The target is a DUF3846 domain-containing protein from Streptomyces. Its binding site combines a strand and adjoining threonine-rich loop with neighbouring helices and a second, largely polar loop.

Target sequence: MPPITIASSDDHRFALIIQPTGAFRLLAWLPVSTPHHALCCDTARPVDLTTTLTLWIDQDAAAYGEKPNRAAHGLIQLYRPAPLPYVGNVVLTGTPDSDGTAAGLSRPQALALIDLYLDTATVGLMPRPRS

Starting antibody Fv: VH: EVQLVQSGAEVKKPGESLKISCKGSGYNVQFYEIGWVRQMPGKGLEWMGMIDPMNSETYYSEKFKVQVTISADKSISTAYLQWSSLKASDTAMYYCARTPKPFTEDGMYWGQGTLVTVSS VL: DIVMTQTPLSLSVTPGQPASISCRSSQSLVNGQGYNRLHWYLQKPGQSPQLLIYEASNRASGVPDRFSGSGSGTDFTLKISRVEAEDVGVYYCMQFLTKAPTFGQGTKVEIK

A model of the two together, with the target as the first chain:
Amino acid sequence: MPPITIASSDDHRFALIIQPTGAFRLLAWLPVSTPHHALCCDTARPVDLTTTLTLWIDQDAAAYGEKPNRAAHGLIQLYRPAPLPYVGNVVLTGTPDSDGTAAGLSRPQALALIDLYLDTATVGLMPRPRS
Amino acid sequence: EVQLVQSGAEVKKPGESLKISCKGSGYNVQFYEIGWVRQMPGKGLEWMGMIDPMNSETYYSEKFKVQVTISADKSISTAYLQWSSLKASDTAMYYCARTPKPFTEDGMYWGQGTLVTVSS
Amino acid sequence: DIVMTQTPLSLSVTPGQPASISCRSSQSLVNGQGYNRLHWYLQKPGQSPQLLIYEASNRASGVPDRFSGSGSGTDFTLKISRVEAEDVGVYYCMQFLTKAPTFGQGTKVEIK
Repeated sequence: MPPITIASSDDHRFALIIQPTGAFRLLAWLPVSTPHHALCCDTARPVDLTTTLTLWIDQDAAAYGEKPNRAAHGLIQLYRPAPLPYVGNVVLTGTPDSDGTAAGLSRPQALALIDLYLDTATVGLMPRPRS
Repeated sequence: EVQLVQSGAEVKKPGESLKISCKGSGYNVQFYEIGWVRQMPGKGLEWMGMIDPMNSETYYSEKFKVQVTISADKSISTAYLQWSSLKASDTAMYYCARTPKPFTEDGMYWGQGTLVTVSS
Repeated sequence: DIVMTQTPLSLSVTPGQPASISCRSSQSLVNGQGYNRLHWYLQKPGQSPQLLIYEASNRASGVPDRFSGSGSGTDFTLKISRVEAEDVGVYYCMQFLTKAPTFGQGTKVEIK
């Protein structure tokens, strides 16, 4: 393994799942955890947001009639251009290691993401002024 | 325009402490990691580590993880590289860099460098 | 760490002649999105490194078309079709596949 190590004393034990409804939950991210299982799908596709943060989507969610995830879309657009919302549940993890295994989020990382997500969701719920 | 402006050159003696800085502008600092790269006189580039300024998580190269401390203050868009006790072998040019992303044309954006000289 | 090996380490070129630099990685640099996470930088004397080629084959903005990158997976090449005096410096390949980026040793290009 590369000599790079994570300096945090916390294990990287979390993932964040966001549903199209806007509901979110922290998942326990264990060594056996995989994005496929978290999304309940055959094929999870990674989308890197930063060098330490990866989004996972169900590649086939639209074909199964899942709804656009507009709640997650607001968060994702802070990181990268995304012209259309991804469909279905989305899962956020640490960036995969060299063998493609999804790393968990640290506790500080997960909490910062939740705070950011709630800020984008709260702004989206405010009434717009009539012009 | 993205800019990384580093603090000025330092001349130090062995055993002294030092903290050098890298201030980012022209982009949203909290969404990009800042890395530090060492270049010893006449040598190549060596990655030292990086910091995610959103949550202060650090990722050190094994070679450097006990030698330096990387930190950030996102309220002033600034990353830091710090030694508690300098050695003559720490004499080098130090660059900060904003990390590249896989979905953009952007590579690393580099600071101008900070020359640190440590001598008796 | 992913080991990056450059060859040659030094290159003397007559102006107007081509130059070629090889970079080999100890493992594939293709990420889960299909991108080669391999970049080329030039460090001119007394300057910070500057980006030439990103993701193996894409020229950065403002880089002359005499520079080209190719390769995939573990074997990559930077070519300069006609070396000019301003191309003098040290060329580095760099991988950023993981949270542990690494550089090649550098290739010093000089005018003969």

Numbering is sequential along each chain. Binder residues are marked VH or VL, and unmarked residues belong to the target. All structures and outcomes here are computed predictions, and none has been confirmed by experiment.

The first mutant is VL G32Y, in CDR-L1, where glycine only grazes Pro46. Predicted affinity is higher, and this mutant becomes the parent. The tyrosine lies against Pro46, Asp48, Pro96 and Gly100 and hydrogen-bonds to Asp48. It may help by bridging strand and loop, or simply by replacing a flexible glycine.

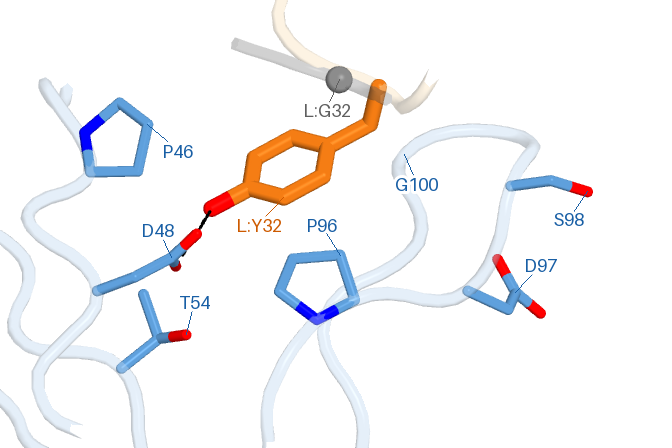
VL G32Y near Pro46, Asp48, Pro96 and Gly100, with the old side chain gray, the new one orange and target residues blue. The close-ups each come from a single predicted structure, whose polar contacts are dashed; some don't hold up in repeat predictions, and the text doesn't count them.

VH Q30L changes a CDR-H1 glutamine that has no lasting contact with the target. The mutant ranks about the same, so the parent stays. Leucine also finds no partner, which probably explains the result, although the VH Pro102 backbone gains a hydrogen bond to Arg80.

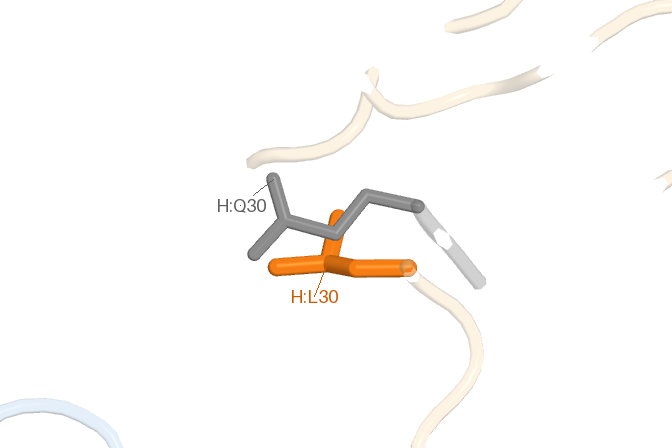
VH Q30L, with no target residue close enough to draw.

VH E33T + K101V replaces a CDR-H1 glutamate that hydrogen-bonds to Thr51 and a CDR-H3 lysine that bonds to the Leu49 backbone. The pair is predicted to weaken binding greatly. No reliable pose emerges, so new contacts cannot be read. Losing either polar anchor could be responsible.

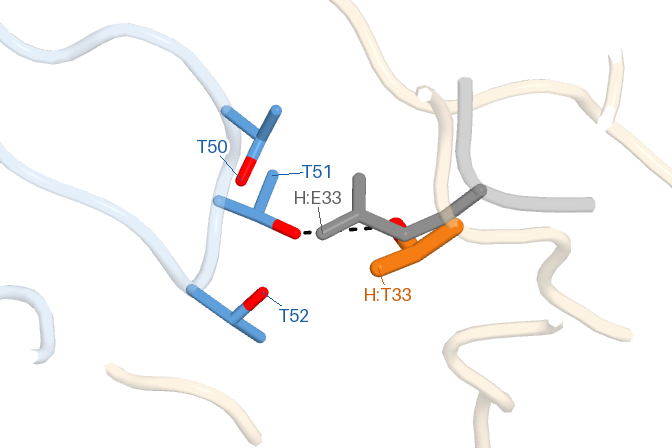
VH E33T beside Thr50, Thr51 and Thr52.

In VH Q30L + M54L + F103N, the original glutamine has no steady contact, the CDR-H2 methionine rests on Ala112, and the CDR-H3 phenylalanine brushes Asp48 and Arg80. This mutant is predicted to bind better, and all three mutations are carried forward. VH Leu54 still meets Ala112, while VH Asn103 skims Arg80. Elsewhere, VH Glu33 gains hydrogen bonds to Thr50 and the Thr52 backbone, and the VH Pro102 backbone bonds to Arg80. The loops may settle more favorably, but no single mutation can take the credit.

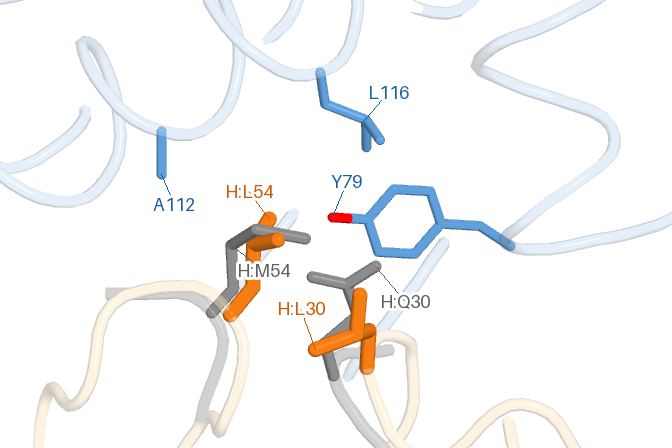
VH Q30L + M54L, shown with Tyr79, Ala112 and Leu116.

Next comes VH N55D + VH K101I + VL T98Q. The CDR-H2 asparagine lies against Pro108 and Gln109, the lysine bonds to the backbones of Leu49 and Tyr79, and the CDR-L3 threonine has no stable partner. Predicted affinity is much lower. Aspartate keeps the helix contacts and glutamine grazes Met1, but isoleucine only brushes Arg80, and VL Gln33 loses its bond to Asp48. A likely cost is that isoleucine's side chain cannot donate hydrogen bonds to backbone carbonyls.

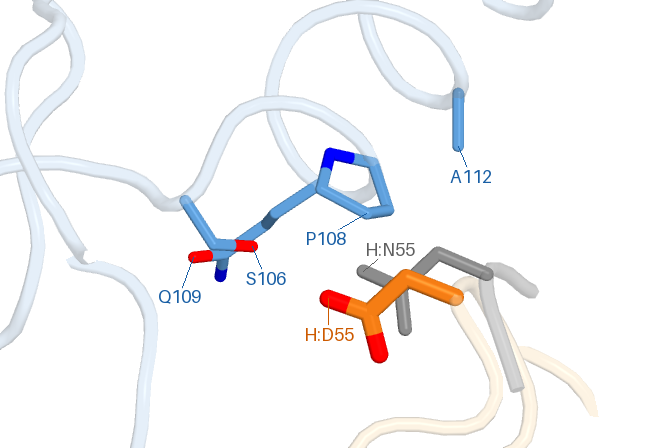
VH N55D near Ser106, Pro108, Gln109 and Ala112.

VH T99I + T104S alters two CDR-H3 threonines, the first without steady contact and the second lightly touching Arg80. The mutant ranks higher and becomes the parent. Isoleucine just reaches Thr51, serine still skims Arg80, and the bond from VL Gln33 to Asp48 disappears. These contacts do not explain the gain.

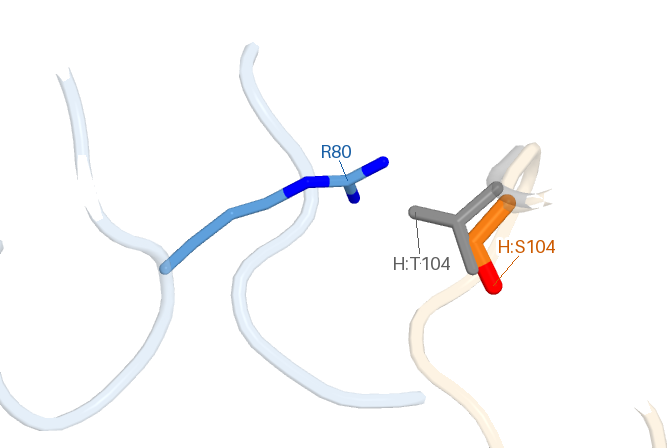
VH T104S beside Arg80.

Now consider VH E33R + N55S + Y59R. The glutamate hydrogen-bonds across Thr50, Thr51 and Thr52, while in CDR-H2 the asparagine meets Gln109 and the tyrosine rests on Thr52. The mutant is predicted to bind far worse. VH Arg33 bonds only to Thr51, VH Ser55 touches Pro108 and Gln109, and VH Arg59 holds no contact. CDR-H3 also loses its bonds to Leu49 and Arg80. Arginine, a hydrogen-bond donor, probably cannot stand in for a carboxylate that accepts from hydroxyls and backbone amides.

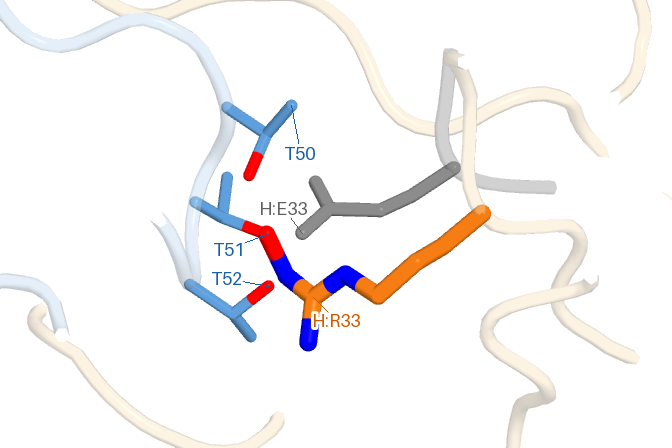
VH E33R with Thr50, Thr51 and Thr52.

VH N55H + VH K101V + VL N31Y changes the asparagine on Gln109, the lysine linking Leu49 and Tyr79, and a CDR-L1 asparagine that grazes Ser98. It ranks far lower. Histidine lies against Pro108 and Gln109, and tyrosine meets Ser98 and bonds to the Pro96 backbone. Valine, however, makes only glancing contacts, and VH Pro102 loses its bond to Arg80. The additions apparently cannot make up for the missing lysine.

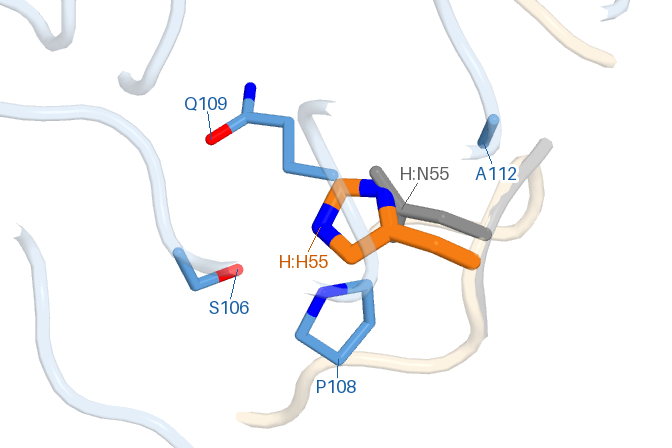
VH N55H near Ser106, Pro108, Gln109 and Ala112.

In VH N55F + VH P100L + VL T98Q, the asparagine again starts on Gln109, the CDR-H3 proline brushes Thr51, and the threonine skims Thr51 and Ser98. Predicted affinity is far lower. Phenylalanine covers Gln109 and Ala112, leucine has no lasting contact, and glutamine grazes Asp97 and Ser98. VH Glu33 loses its bonds to Thr50 and the Thr52 backbone, perhaps because the rigid proline helps position the binder against these threonines.

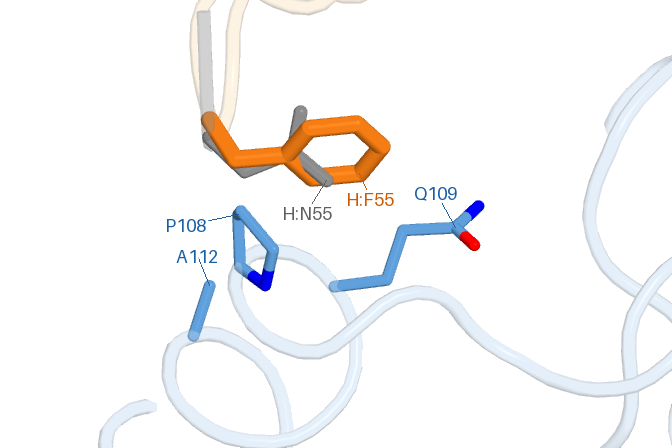
VH N55F beside Pro108, Gln109 and Ala112.

VH E33H changes only the glutamate bonded to Thr50, Thr51 and Thr52. The mutation is predicted to weaken binding. Histidine lies against Thr50 and Thr52 but bonds only to Thr52, and VH Lys101 loses its bond to Leu49. This isolated change suggests that the threonine loop prefers a carboxylate, which can accept several hydrogen bonds at once.

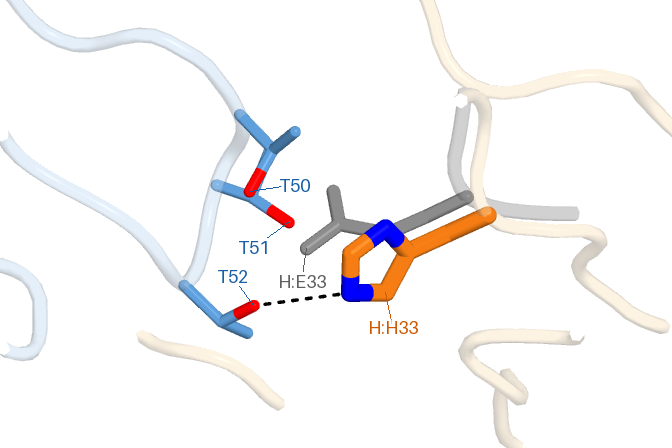
VH E33H next to Thr50, Thr51 and Thr52.

VH E33D + L54H replaces that same glutamate and the leucine resting on Ala112. The mutant is predicted to bind much worse. Aspartate bonds only to Thr51, histidine contacts Ala112 and Leu116, and VH Pro102 no longer sits against Thr51. Since aspartate keeps the charge but is shorter, reach probably matters, though a polar histidine on a nonpolar patch may also contribute.

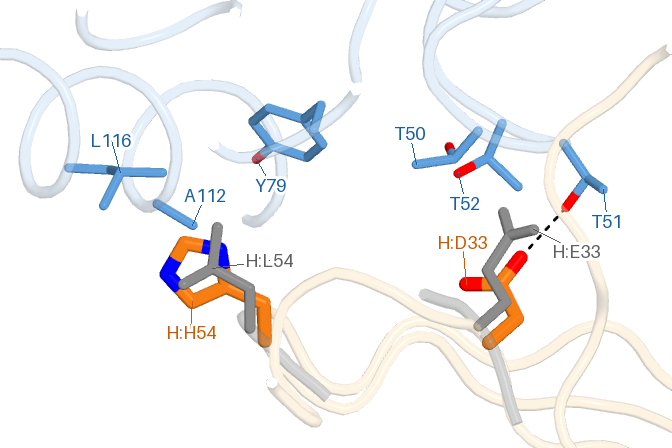
VH E33D + L54H with Thr50, Thr51, Thr52, Tyr79, Ala112 and Leu116.

VH G26D + VL Y32E exchanges a CDR-H1 glycine without steady contact and the tyrosine spanning Pro46, Asp48, Pro96 and Gly100. Predicted affinity is essentially unchanged, and the parent is kept. Aspartate finds no partner, glutamate only brushes Pro96 and Asp97, and both VH Leu54 and VL Gln33 lose their packing. The contacts do not account for this tolerance. Possibly the earlier gain at VL position 32 owes more to replacing glycine than to the aromatic ring.

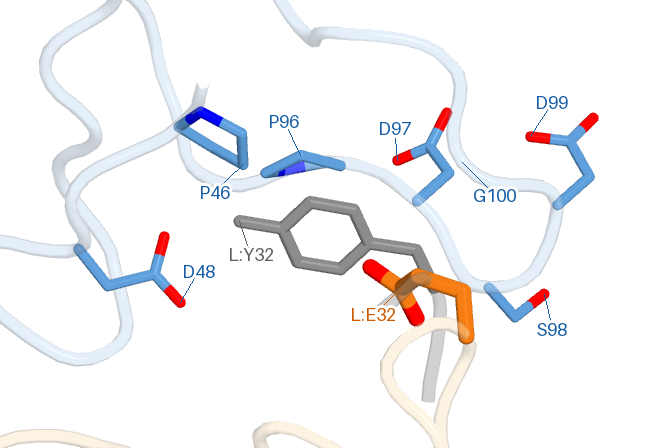
VL Y32E near Pro46, Asp48 and the loop from Pro96 to Gly100.

With VH Y27D + P100I, the outgoing residues are a CDR-H1 tyrosine lacking stable contact and the proline that grazes Thr51. The mutant ranks much lower. Neither new side chain engages the target, the pose shifts, and VH Glu33 loses its bonds to Thr50 and Thr52. This again suggests a shaping role for the proline, although the tyrosine may support its own loop.

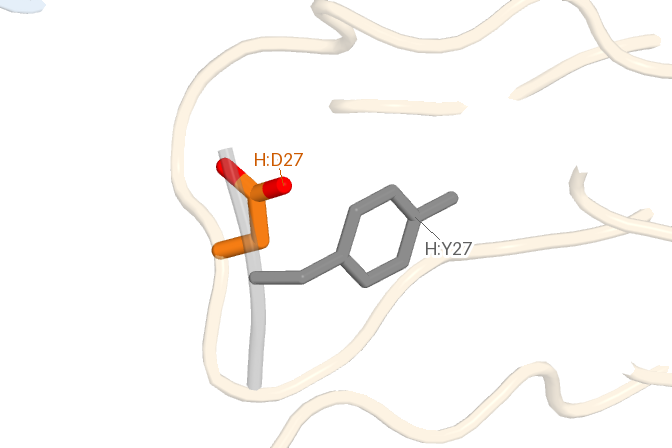
VH Y27D, with the parent laid onto the new pose and no target residue near enough to draw.

VH E33W + L54D + N103S replaces the glutamate on the threonine loop, the leucine on Ala112, and an asparagine skimming Asp48 and Arg80. The combination is predicted to weaken binding sharply. The binder cannot be placed with confidence, so any explanation is tentative. Tryptophan may crowd the threonines, and aspartate would put a charge against a nonpolar helix face.

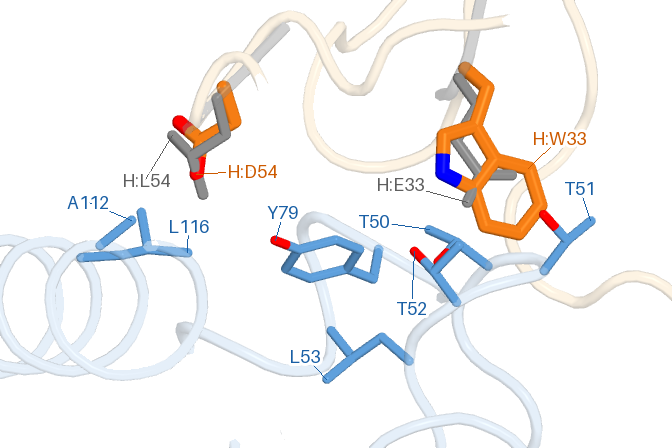
VH E33W + L54D laid onto the parent's pose, with Thr50 through Leu53, Tyr79, Ala112 and Leu116.

The best design overall carries VL G32Y together with VH Q30L + M54L + T99I + F103N + T104S. It ranks far higher than the start, and its interface is confidently predicted.

Final sequence: VH: EVQLVQSGAEVKKPGESLKISCKGSGYNVLFYEIGWVRQMPGKGLEWMGMIDPLNSETYYSEKFKVQVTISADKSISTAYLQWSSLKASDTAMYYCARIPKPNSEDGMYWGQGTLVTVSS VL: DIVMTQTPLSLSVTPGQPASISCRSSQSLVNYQGYNRLHWYLQKPGQSPQLLIYEASNRASGVPDRFSGSGSGTDFTLKISRVEAEDVGVYYCMQFLTKAPTFGQGTKVEIK

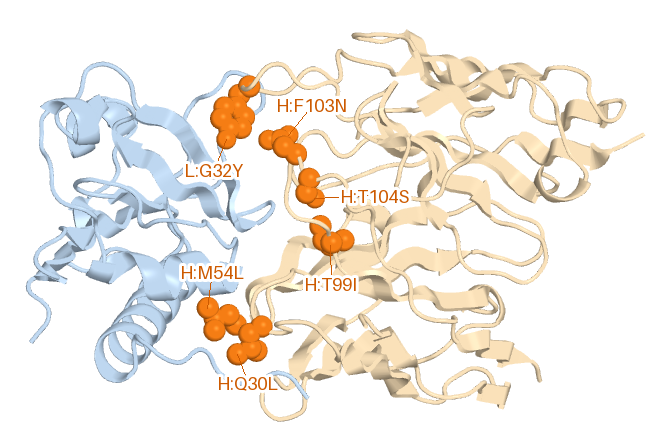
The final complex, with the target pale blue, the binder pale orange and side chains that differ from the start as orange spheres.

Against this target, the predictions favor a polar core. VH Glu33 has the length and carboxylate to engage Thr50 through Thr52, and VH Lys101 donates hydrogen bonds to the backbones of Leu49 and Tyr79. VH Pro100 appears to support this arrangement, although both it and the lysine are varied only alongside other mutations.

Around that core, the favored design sets nonpolar side chains on the helices, with VH Phe31 on Leu78, Tyr79 and Leu116, and VH Leu54 on Ala112. VH Tyr59, VH Pro102, VL Phe96 and VL Lys99 flank the threonines, while VH Asn55 meets Gln109 and VH Glu57 bonds to Ser106. None of these is tested alone. At VL position 32, tyrosine is favored over glycine, but glutamate seems tolerated.

The predictions argue against shortening, enlarging or reversing the charge of VH Glu33, and against putting branched hydrophobic residues in place of VH Lys101 or VH Pro100. Extra contacts at the rim are not predicted to make up for a disrupted hydrogen-bonded core.